Designing a minibinder against an AraC/XylS-type helix-turn-helix protein

This site on an HTH AraC/XylS-type domain-containing protein mixes prolines, leucines and a histidine with arginines and acidic residues. A binder must cover the nonpolar surface without stranding the charges beside it. Every structure and binding effect here is computed, and none is measured.

Target sequence: MYVERPSRLTGAVVWRNTPAEAGVGRVLPDGCMDLLWHEDRLLVAGPDTRAYVTDDAPGVWTGVRLAPGTAPALLGVPAHELRDWRVAFAELRPAAEVRRLTARMRAAAEPAGALEELALRLAADSEPPDPLLRHLVGALGRGRPVAAVADELGLGARQLHRRSLAAFGYGPKTLARVLRLQRALALARQGVPFADTAARTGFADQAHLSRDVKELAGVPLRELLR

Starting binder: MKLEFYGYFSKKDEDSRKYWIDLLDNEEFKEALKKFVKEAERKPSDDGQYVKRIEFNGETYLAFAFFQEDTAEVYLVLESDLDDWVPNRAEL

Here is the predicted structure of the unmutated complex.
Amino acid sequence: MYVERPSRLTGAVVWRNTPAEAGVGRVLPDGCMDLLWHEDRLLVAGPDTRAYVTDDAPGVWTGVRLAPGTAPALLGVPAHELRDWRVAFAELRPAAEVRRLTARMRAAAEPAGALEELALRLAADSEPPDPLLRHLVGALGRGRPVAAVADELGLGARQLHRRSLAAFGYGPKTLARVLRLQRALALARQGVPFADTAARTGFADQAHLSRDVKELAGVPLRELLR
Amino acid sequence: MKLEFYGYFSKKDEDSRKYWIDLLDNEEFKEALKKFVKEAERKPSDDGQYVKRIEFNGETYLAFAFFQEDTAEVYLVLESDLDDWVPNRAEL
Repeated sequence: MYVERPSRLTGAVVWRNTPAEAGVGRVLPDGCMDLLWHEDRLLVAGPDTRAYVTDDAPGVWTGVRLAPGTAPALLGVPAHELRDWRVAFAELRPAAEVRRLTARMRAAAEPAGALEELALRLAADSEPPDPLLRHLVGALGRGRPVAAVADELGLGARQLHRRSLAAFGYGPKTLARVLRLQRALALARQGVPFADTAARTGFADQAHLSRDVKELAGVPLRELLR
Repeated sequence: MKLEFYGYFSKKDEDSRKYWIDLLDNEEFKEALKKFVKEAERKPSDDGQYVKRIEFNGETYLAFAFFQEDTAEVYLVLESDLDDWVPNRAEL
């Protein structure tokens, strides 16, 4: 069973997932990175370019999903270095700090709130959000073409690509594709027919939507809605 | 609508900080910011955010507005600093 709530950290989401039955879990690309708590360990989920399959990973997962592009400043590492990985927090931070944080997590009556508090402390010590990246995410999330947004910001293709790799772990065209997937999923989950979903999210047709979903998610869209 | 001016992004040094403090106290520049905010509130197709270039005293600034509920967050970036900026934050 998956539940989530808005975080006190702007743009972040606190979530918990308890697998209801044995089987394969899927984490879809969403432009985000997560702080994780699972089996008494702190982890970081790097950005995904394709669905991450949680093969037989039982037990409760607790997470803070950070707004797209914001995790590198909190973590002190460019997003592309963590692309398609799940990494122990101890590999990114001093061992003594991680031991203190882990002990605090273990002592907490409510792990989700404790993990959120950790994220808030990291944010307080980090650089403020980059408005260029925030604008890029918002514009691409509404379906604006990458080239139009780059022109609006006065950024060359190479410069935008470098910033995107550091912030998201991949280039702006991949980010746009991931955000389009997320828009399509949101509409389909609301019951919008697939053909209409494709038209409303900028796919050429339902077949294009189906191919893109299968490539990014590894399964047909119908299966994600079950 | 409550304006929350979150500040500017520039090189992290004393000269840059002094420049921005003086600029944000300048009455003509304040008027340019008010015009930008008013224009951003009326943008026709994009309710959540707005970006525009402001020309002032021979410099070009990228101004960003992000709207949330009853607030508007405004950020300024000196265009010539795009490759070298280090975030600084100030509140009006």

The 92-residue binder meets the target with a sheet and its loops. Residues numbered above 92 are the target's, and the rest are the binder's unless stated otherwise. Each mutant is built on and compared with the incumbent, the best design so far.

Mutant 1. Phe66 to Ile replaces a strand 3 ring lying against Pro131, Arg134 and His135, while Asp83 to Ala removes a loop hydrogen bond to Gln159. The pair is predicted to hurt binding badly and is dropped. No reliable pose emerges, and the two swaps cannot be judged separately.

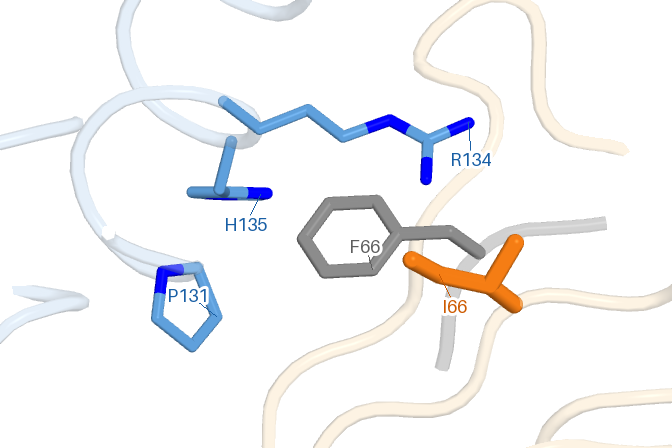
Phe66 to Ile beside Pro131, Arg134 and His135, with the old side chain gray, the new one orange and target residues blue. Throughout, dashed lines are the polar contacts of just the one model drawn; the text counts only contacts that most of the models share.

Mutant 2. Val51 to Phe changes a strand 2 contact with His135 and Glu152, and Tyr75 to Asn a strand 4 contact with Pro131. This mutant is predicted to bind better and becomes the incumbent. Phe51 additionally reaches Leu153, plausibly covering more nonpolar surface, while Asn75 still touches Pro131. Tyr8 and Ser45 gain hydrogen bonds to the Pro129 backbone and Arg142, though Phe9 and Gln49 lose contacts. This comparison cannot divide the credit.

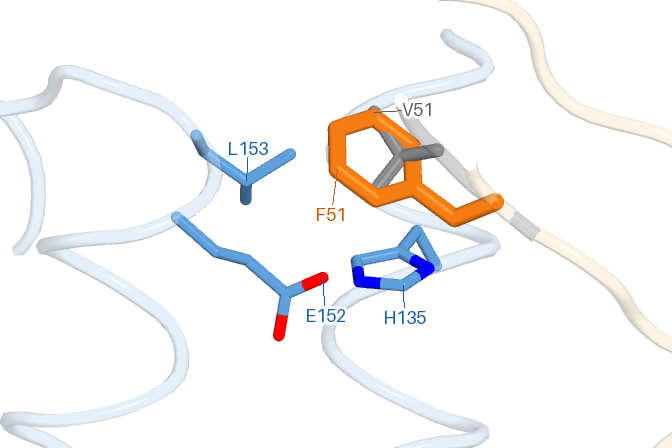
Val51 to Phe beside His135, Glu152 and Leu153.

Mutant 3. Trp85 to Tyr alters a loop residue that hydrogen-bonds to Asp130 and rests against it, Pro131, Leu132 and Arg163. Predicted binding seems about as strong as before, so the incumbent stays. Tyrosine keeps the hydrogen bond and the Asp130 and Leu132 contacts, suggesting that a smaller aromatic donor suffices.

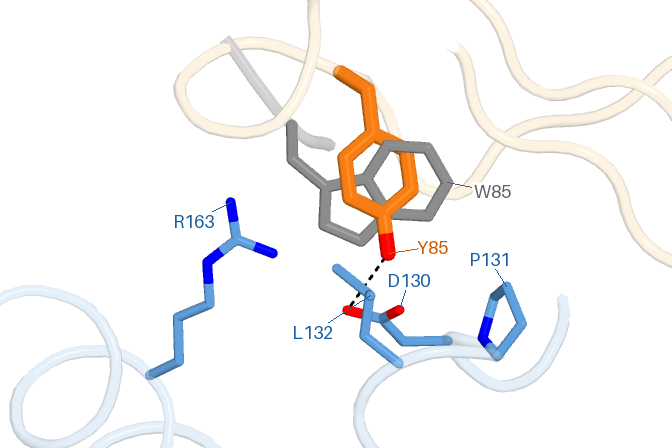
Trp85 to Tyr among Asp130, Pro131, Leu132 and Arg163.

Mutant 4. Phe64 to Asn and Phe66 to Tyr change two strand 3 rings, the first touching Pro131, Leu132, His135 and Leu153, the second Pro131 and Arg134. Modelled binding suffers heavily, and both are discarded. The pose is uncertain. A small amide should suit the nonpolar patch poorly, but the added hydroxyl may also matter.

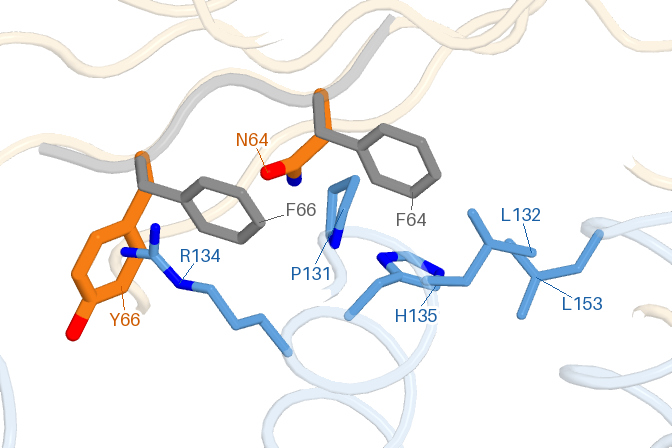
Phe64 to Asn and Phe66 to Tyr, overlaid on the incumbent's pose near Pro131, Leu132, Arg134, His135 and Leu153.

Mutant 5. Phe51 to Ile replaces the ring against His135, Glu152 and Leu153. The mutant is expected to bind worse, and Phe51 stays. Isoleucine, like the original valine, misses Leu153, and Ser45 loses Arg142. Reach appears to matter as well as hydrophobicity.

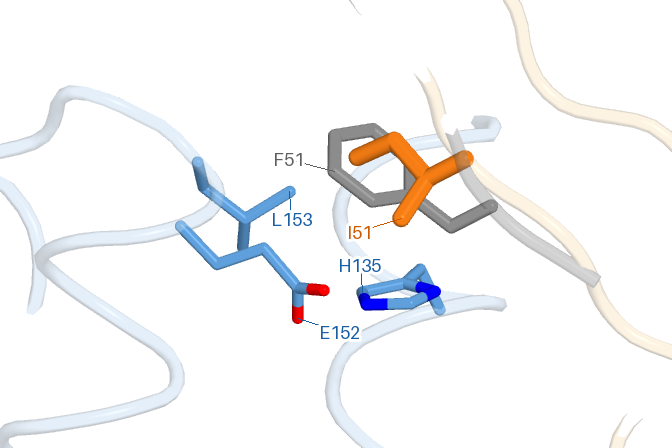
Phe51 to Ile beside His135, Glu152 and Leu153.

Mutant 6. Pro87 to His changes a loop residue resting on Asp130. The mutant is predicted to bind far less strongly and is set aside. Histidine finds no lasting contact, the binder shifts, and Tyr8 loses its bond to the Pro129 backbone. Proline's rigidity may hold this loop in place.

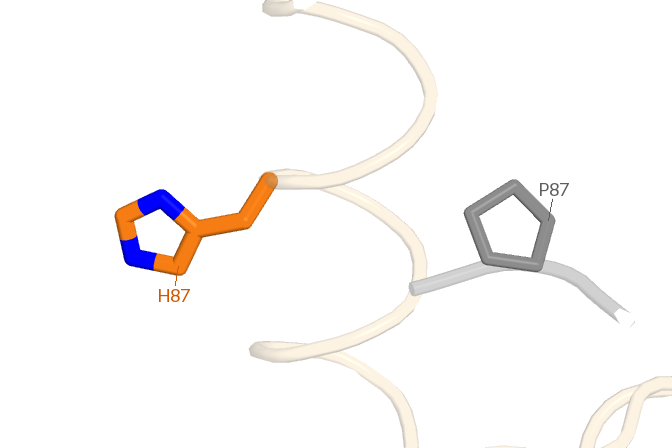
Pro87 to His, with the old binder overlaid on the new pose and no target residue near enough to draw.

Mutant 7. Asp47 to Lys reverses a loop charge paired with Arg142, and Arg53 to Phe replaces a strand 2 hydrogen-bond donor to the Glu152 backbone. Together they greatly hurt predicted binding, and neither is kept. No dependable pose is found. Repulsion from Arg142, the missing donor or both could be responsible.

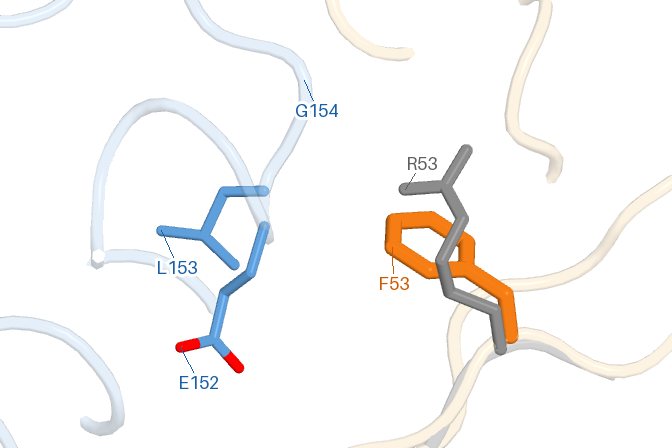
Arg53 to Phe, overlaid on the incumbent's pose near Glu152, Leu153 and Gly154.

Mutant 8. Phe51 to Arg puts a charge where the ring meets His135, Glu152 and Leu153. It is predicted to bind far worse and is dropped. The binder has no convincing placement. Although Glu152 is near, burying a charge against Leu153 likely costs more than any pairing returns.

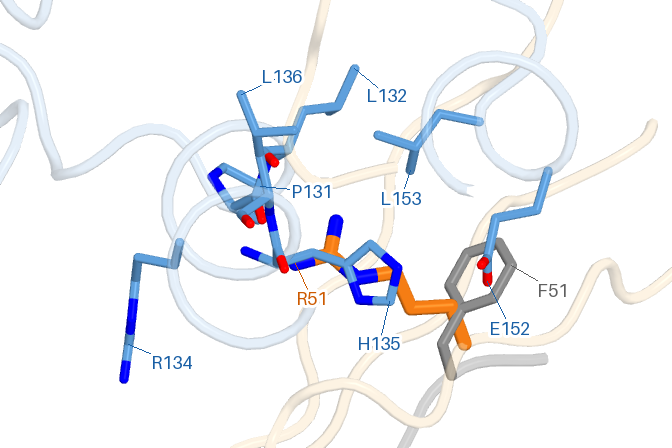
Phe51 to Arg, overlaid on the incumbent's pose near His135, Glu152 and Leu153.

Mutant 9. Glu73 to Ile removes a strand 4 salt bridge to Arg134, and Arg89 to Lys changes a strand 5 contact with Pro128. Modelled binding appears much weaker, so the incumbent stands. Lys89 still touches Pro128, whereas Ile73 makes no stable contact, and Ser45 and Asp47 lose contacts with Arg142. The broken salt bridge is the likelier cause, though it is not isolated.

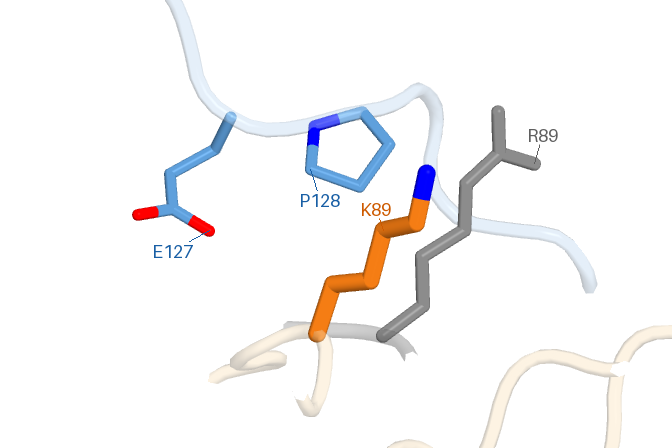
Arg89 to Lys beside Glu127 and Pro128.

Mutant 10. Asp47 to Gln neutralizes the salt-bridge partner of Arg142. The swap is predicted to damage binding severely and is discarded. No trustworthy pose remains. A longer, neutral amide apparently cannot replace the carboxylate, which also fits the lysine result.

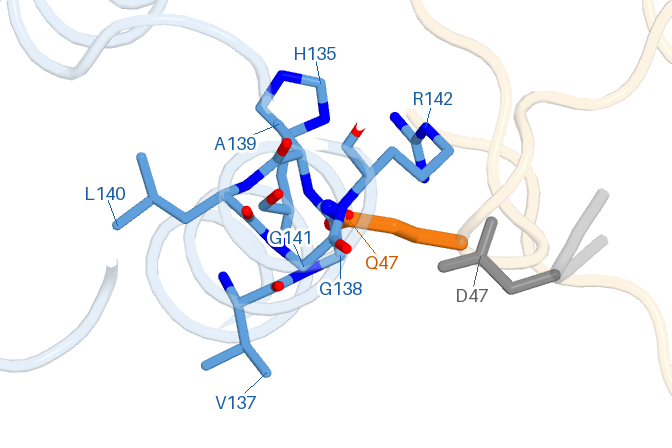
Asp47 to Gln, overlaid on the incumbent's pose near Gly138, Gly141 and Arg142.

Mutant 11. Glu14 to Pro changes a helix 1 residue with no lasting target contact. The mutant is expected to bind better and becomes the incumbent. Pro14 makes no steady contact either, so the interface does not explain the gain. Proline might stiffen the start of the helix.

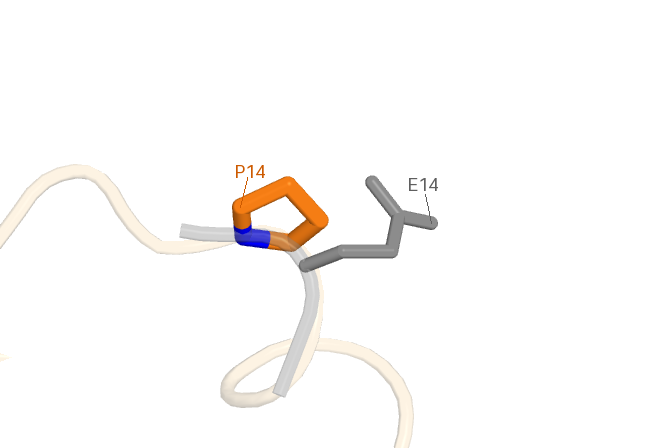
Glu14 to Pro, with no target residue near enough to draw.

Mutant 12. Tyr6 to Arg alters a strand 1 residue that has no consistent target contact. Computed binding looks far weaker, and Tyr6 stays. Arg6 reaches Pro128, but Arg89 loses that contact and the pose moves. The two arginines may compete, or tyrosine may support the sheet.

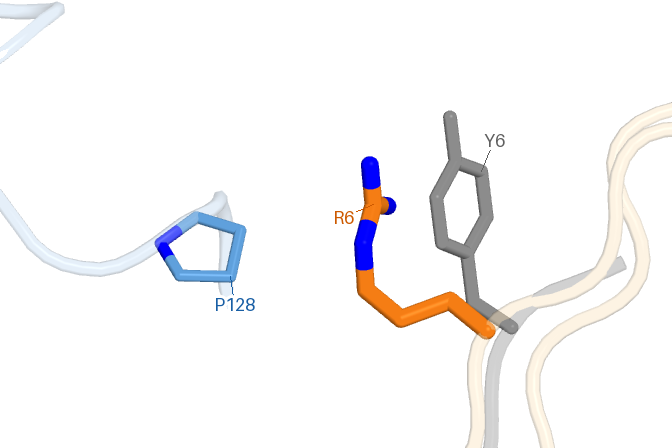
Tyr6 to Arg beside Pro128.

Mutant 13. Phe66 to Thr replaces the ring against Pro131 and Arg134. This hurts predicted binding and is not kept. Thr66 hydrogen-bonds to Arg134 but no longer covers Pro131, suggesting that the polar bond does not repay the lost packing.

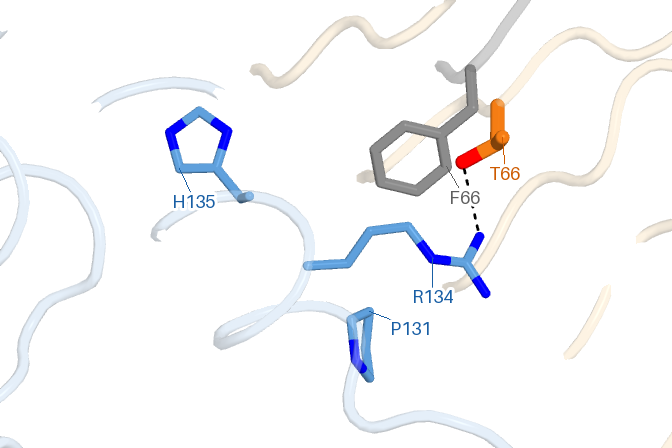
Phe66 to Thr beside Pro131, Arg134 and His135.

Mutant 14. Ser45 to Glu changes a loop residue that touches and hydrogen-bonds to Arg142. The mutant is predicted to bind about the same, leaving the incumbent in place. Glu45 forms a salt bridge with Arg142, but Asp47 stops packing there. A second acid may merely share a partner already served.

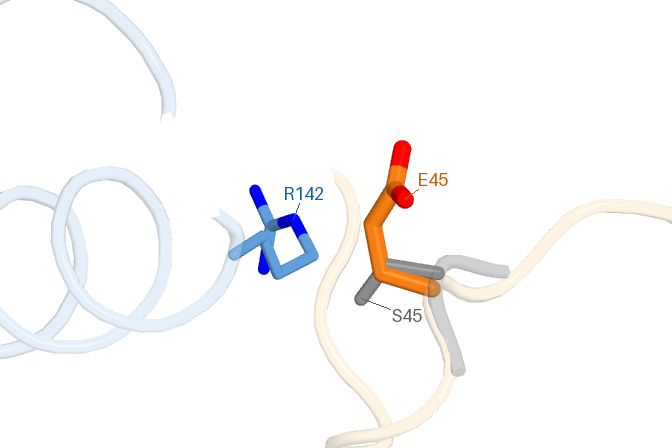
Ser45 to Glu beside Arg142.

Mutant 15. Gln49 to Ser shortens a strand 2 residue grazing Arg134, His135, Gly138 and Arg142, and Phe64 to Leu replaces the ring against Pro131, Leu132, His135 and Leu153. The pair is expected to bind less strongly and is dropped. Ser49 hydrogen-bonds to His135, but Leu64 misses Leu153 and Ser45 loses Arg142. Leaving Leu153 less covered is a plausible cause, though neither swap is tested alone.

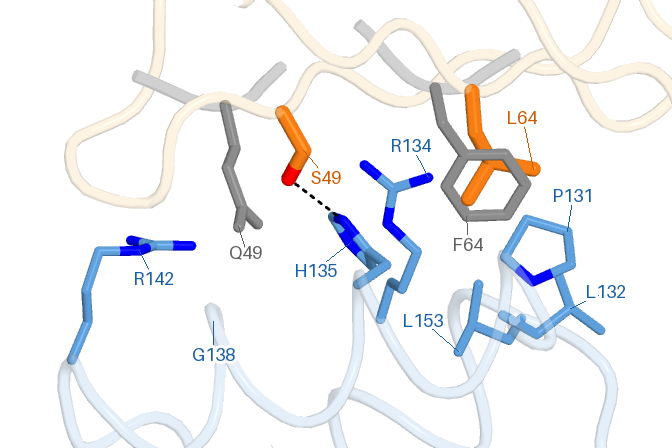
Phe64 to Leu and Gln49 to Ser near Pro131, Leu132, His135, Arg142 and Leu153.

Mutant 16. Asn75 to Tyr restores the starting residue against Pro131, while Trp85 to Tyr changes the ring that meets Asp130, Leu132 and Arg163. Computed binding declines, and neither is kept. Tyr75 adds a hydrogen bond to Arg134 and Tyr85 one to Arg163, but Tyr8, Asp47 and Val77 lose packing. Since Tyr85 was neutral earlier, suspicion falls on Tyr75.

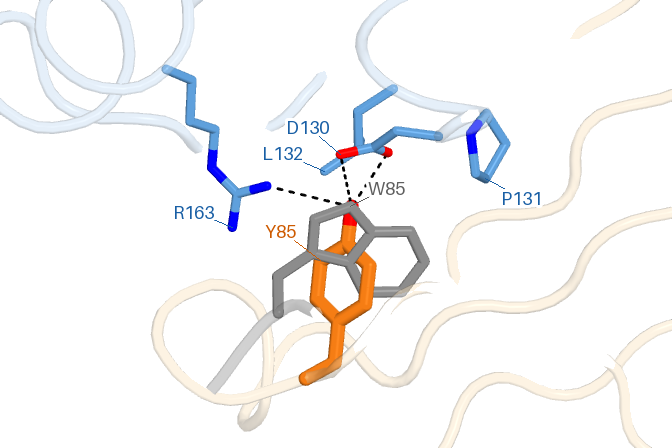
Trp85 to Tyr among Asp130, Pro131, Leu132 and Arg163.

Mutant 17. Ser10 to Gly changes a binder loop residue without stable target contact, and Asn75 to Tyr enlarges the side chain against Pro131. This mutant is predicted to bind far worse and is set aside. Gly10 stays clear and Tyr75 also reaches Pro128, but the pose shifts and Tyr8 loses Pro128 and Pro129. Crowding or a looser loop could be at work.

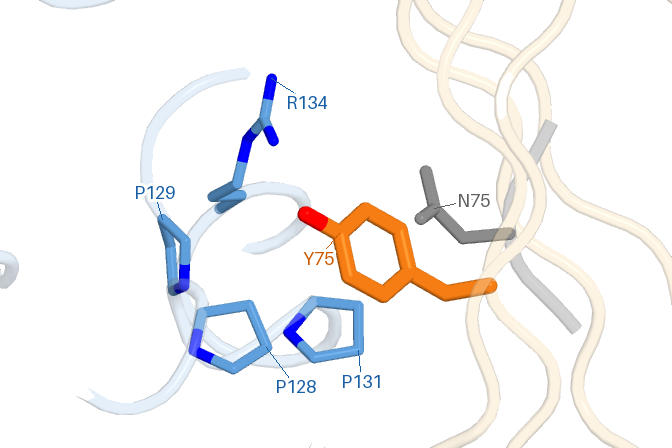
Asn75 to Tyr near Pro128, Pro129, Pro131 and Arg134.

Mutant 18. Asn75 to Tyr, alone, changes the same contact with Pro131. Predicted binding appears far weaker, and Asn75 stays. Tyrosine still touches Pro131 and Leu82 gains Leu155, so the contacts do not explain the loss. All three mutants restoring Tyr75 fare worse in the predictions, suggesting that Asn75 contributed to mutant 2's gain.

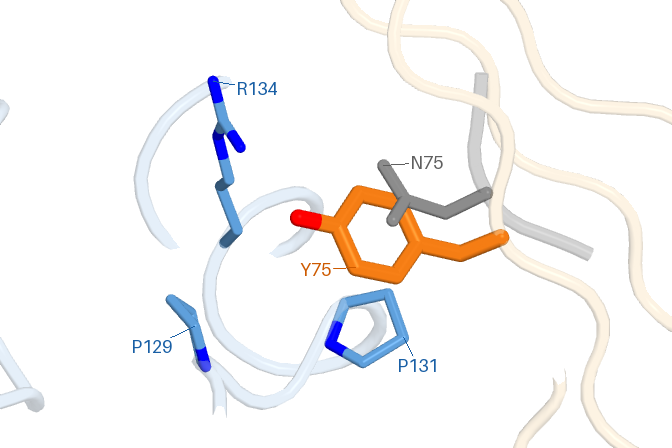
Asn75 to Tyr near Pro129, Pro131 and Arg134.

The best design is mutant 11, carrying Val51 to Phe, Tyr75 to Asn and Glu14 to Pro. It is predicted to bind far better than the start, with a confidently modelled interface.

Final binder: MKLEFYGYFSKKDPDSRKYWIDLLDNEEFKEALKKFVKEAERKPSDDGQYFKRIEFNGETYLAFAFFQEDTAEVNLVLESDLDDWVPNRAEL

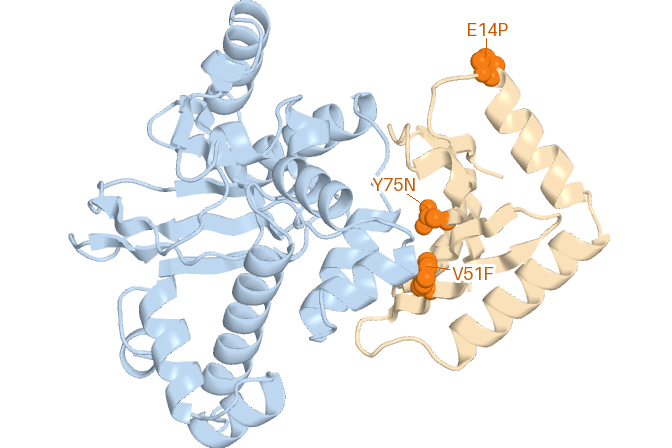
The final complex, with the target pale blue, the binder pale orange and side chains that differ from the start as orange spheres.

The predictions favor an aromatic center: Phe51, Phe64 and Phe66 covering the target's Pro131, Leu132, His135 and Leu153. The single-swap evidence is at 51 and 66, as Phe64 changes only in pairs. At the rim they favor Asp47 opposite Arg142 and, less certainly, Glu73 opposite Arg134 and Arg53 at the Glu152 backbone. Tyr8 and Leu82 supply further hydrogen bonds but are untested. Position 85 accepts Trp or Tyr against Asp130, and position 45 accepts Ser or Glu. Asn75, Pro87, Tyr6 and Pro14 are worth keeping, although the last two have no steady target contact.

The predictions argue against shrinking the central rings, placing arginine at 51, removing the acid at 47 or returning tyrosine to 75. An added hydrogen bond or salt bridge is no guarantee of better modelled binding, particularly when packing is lost along with it.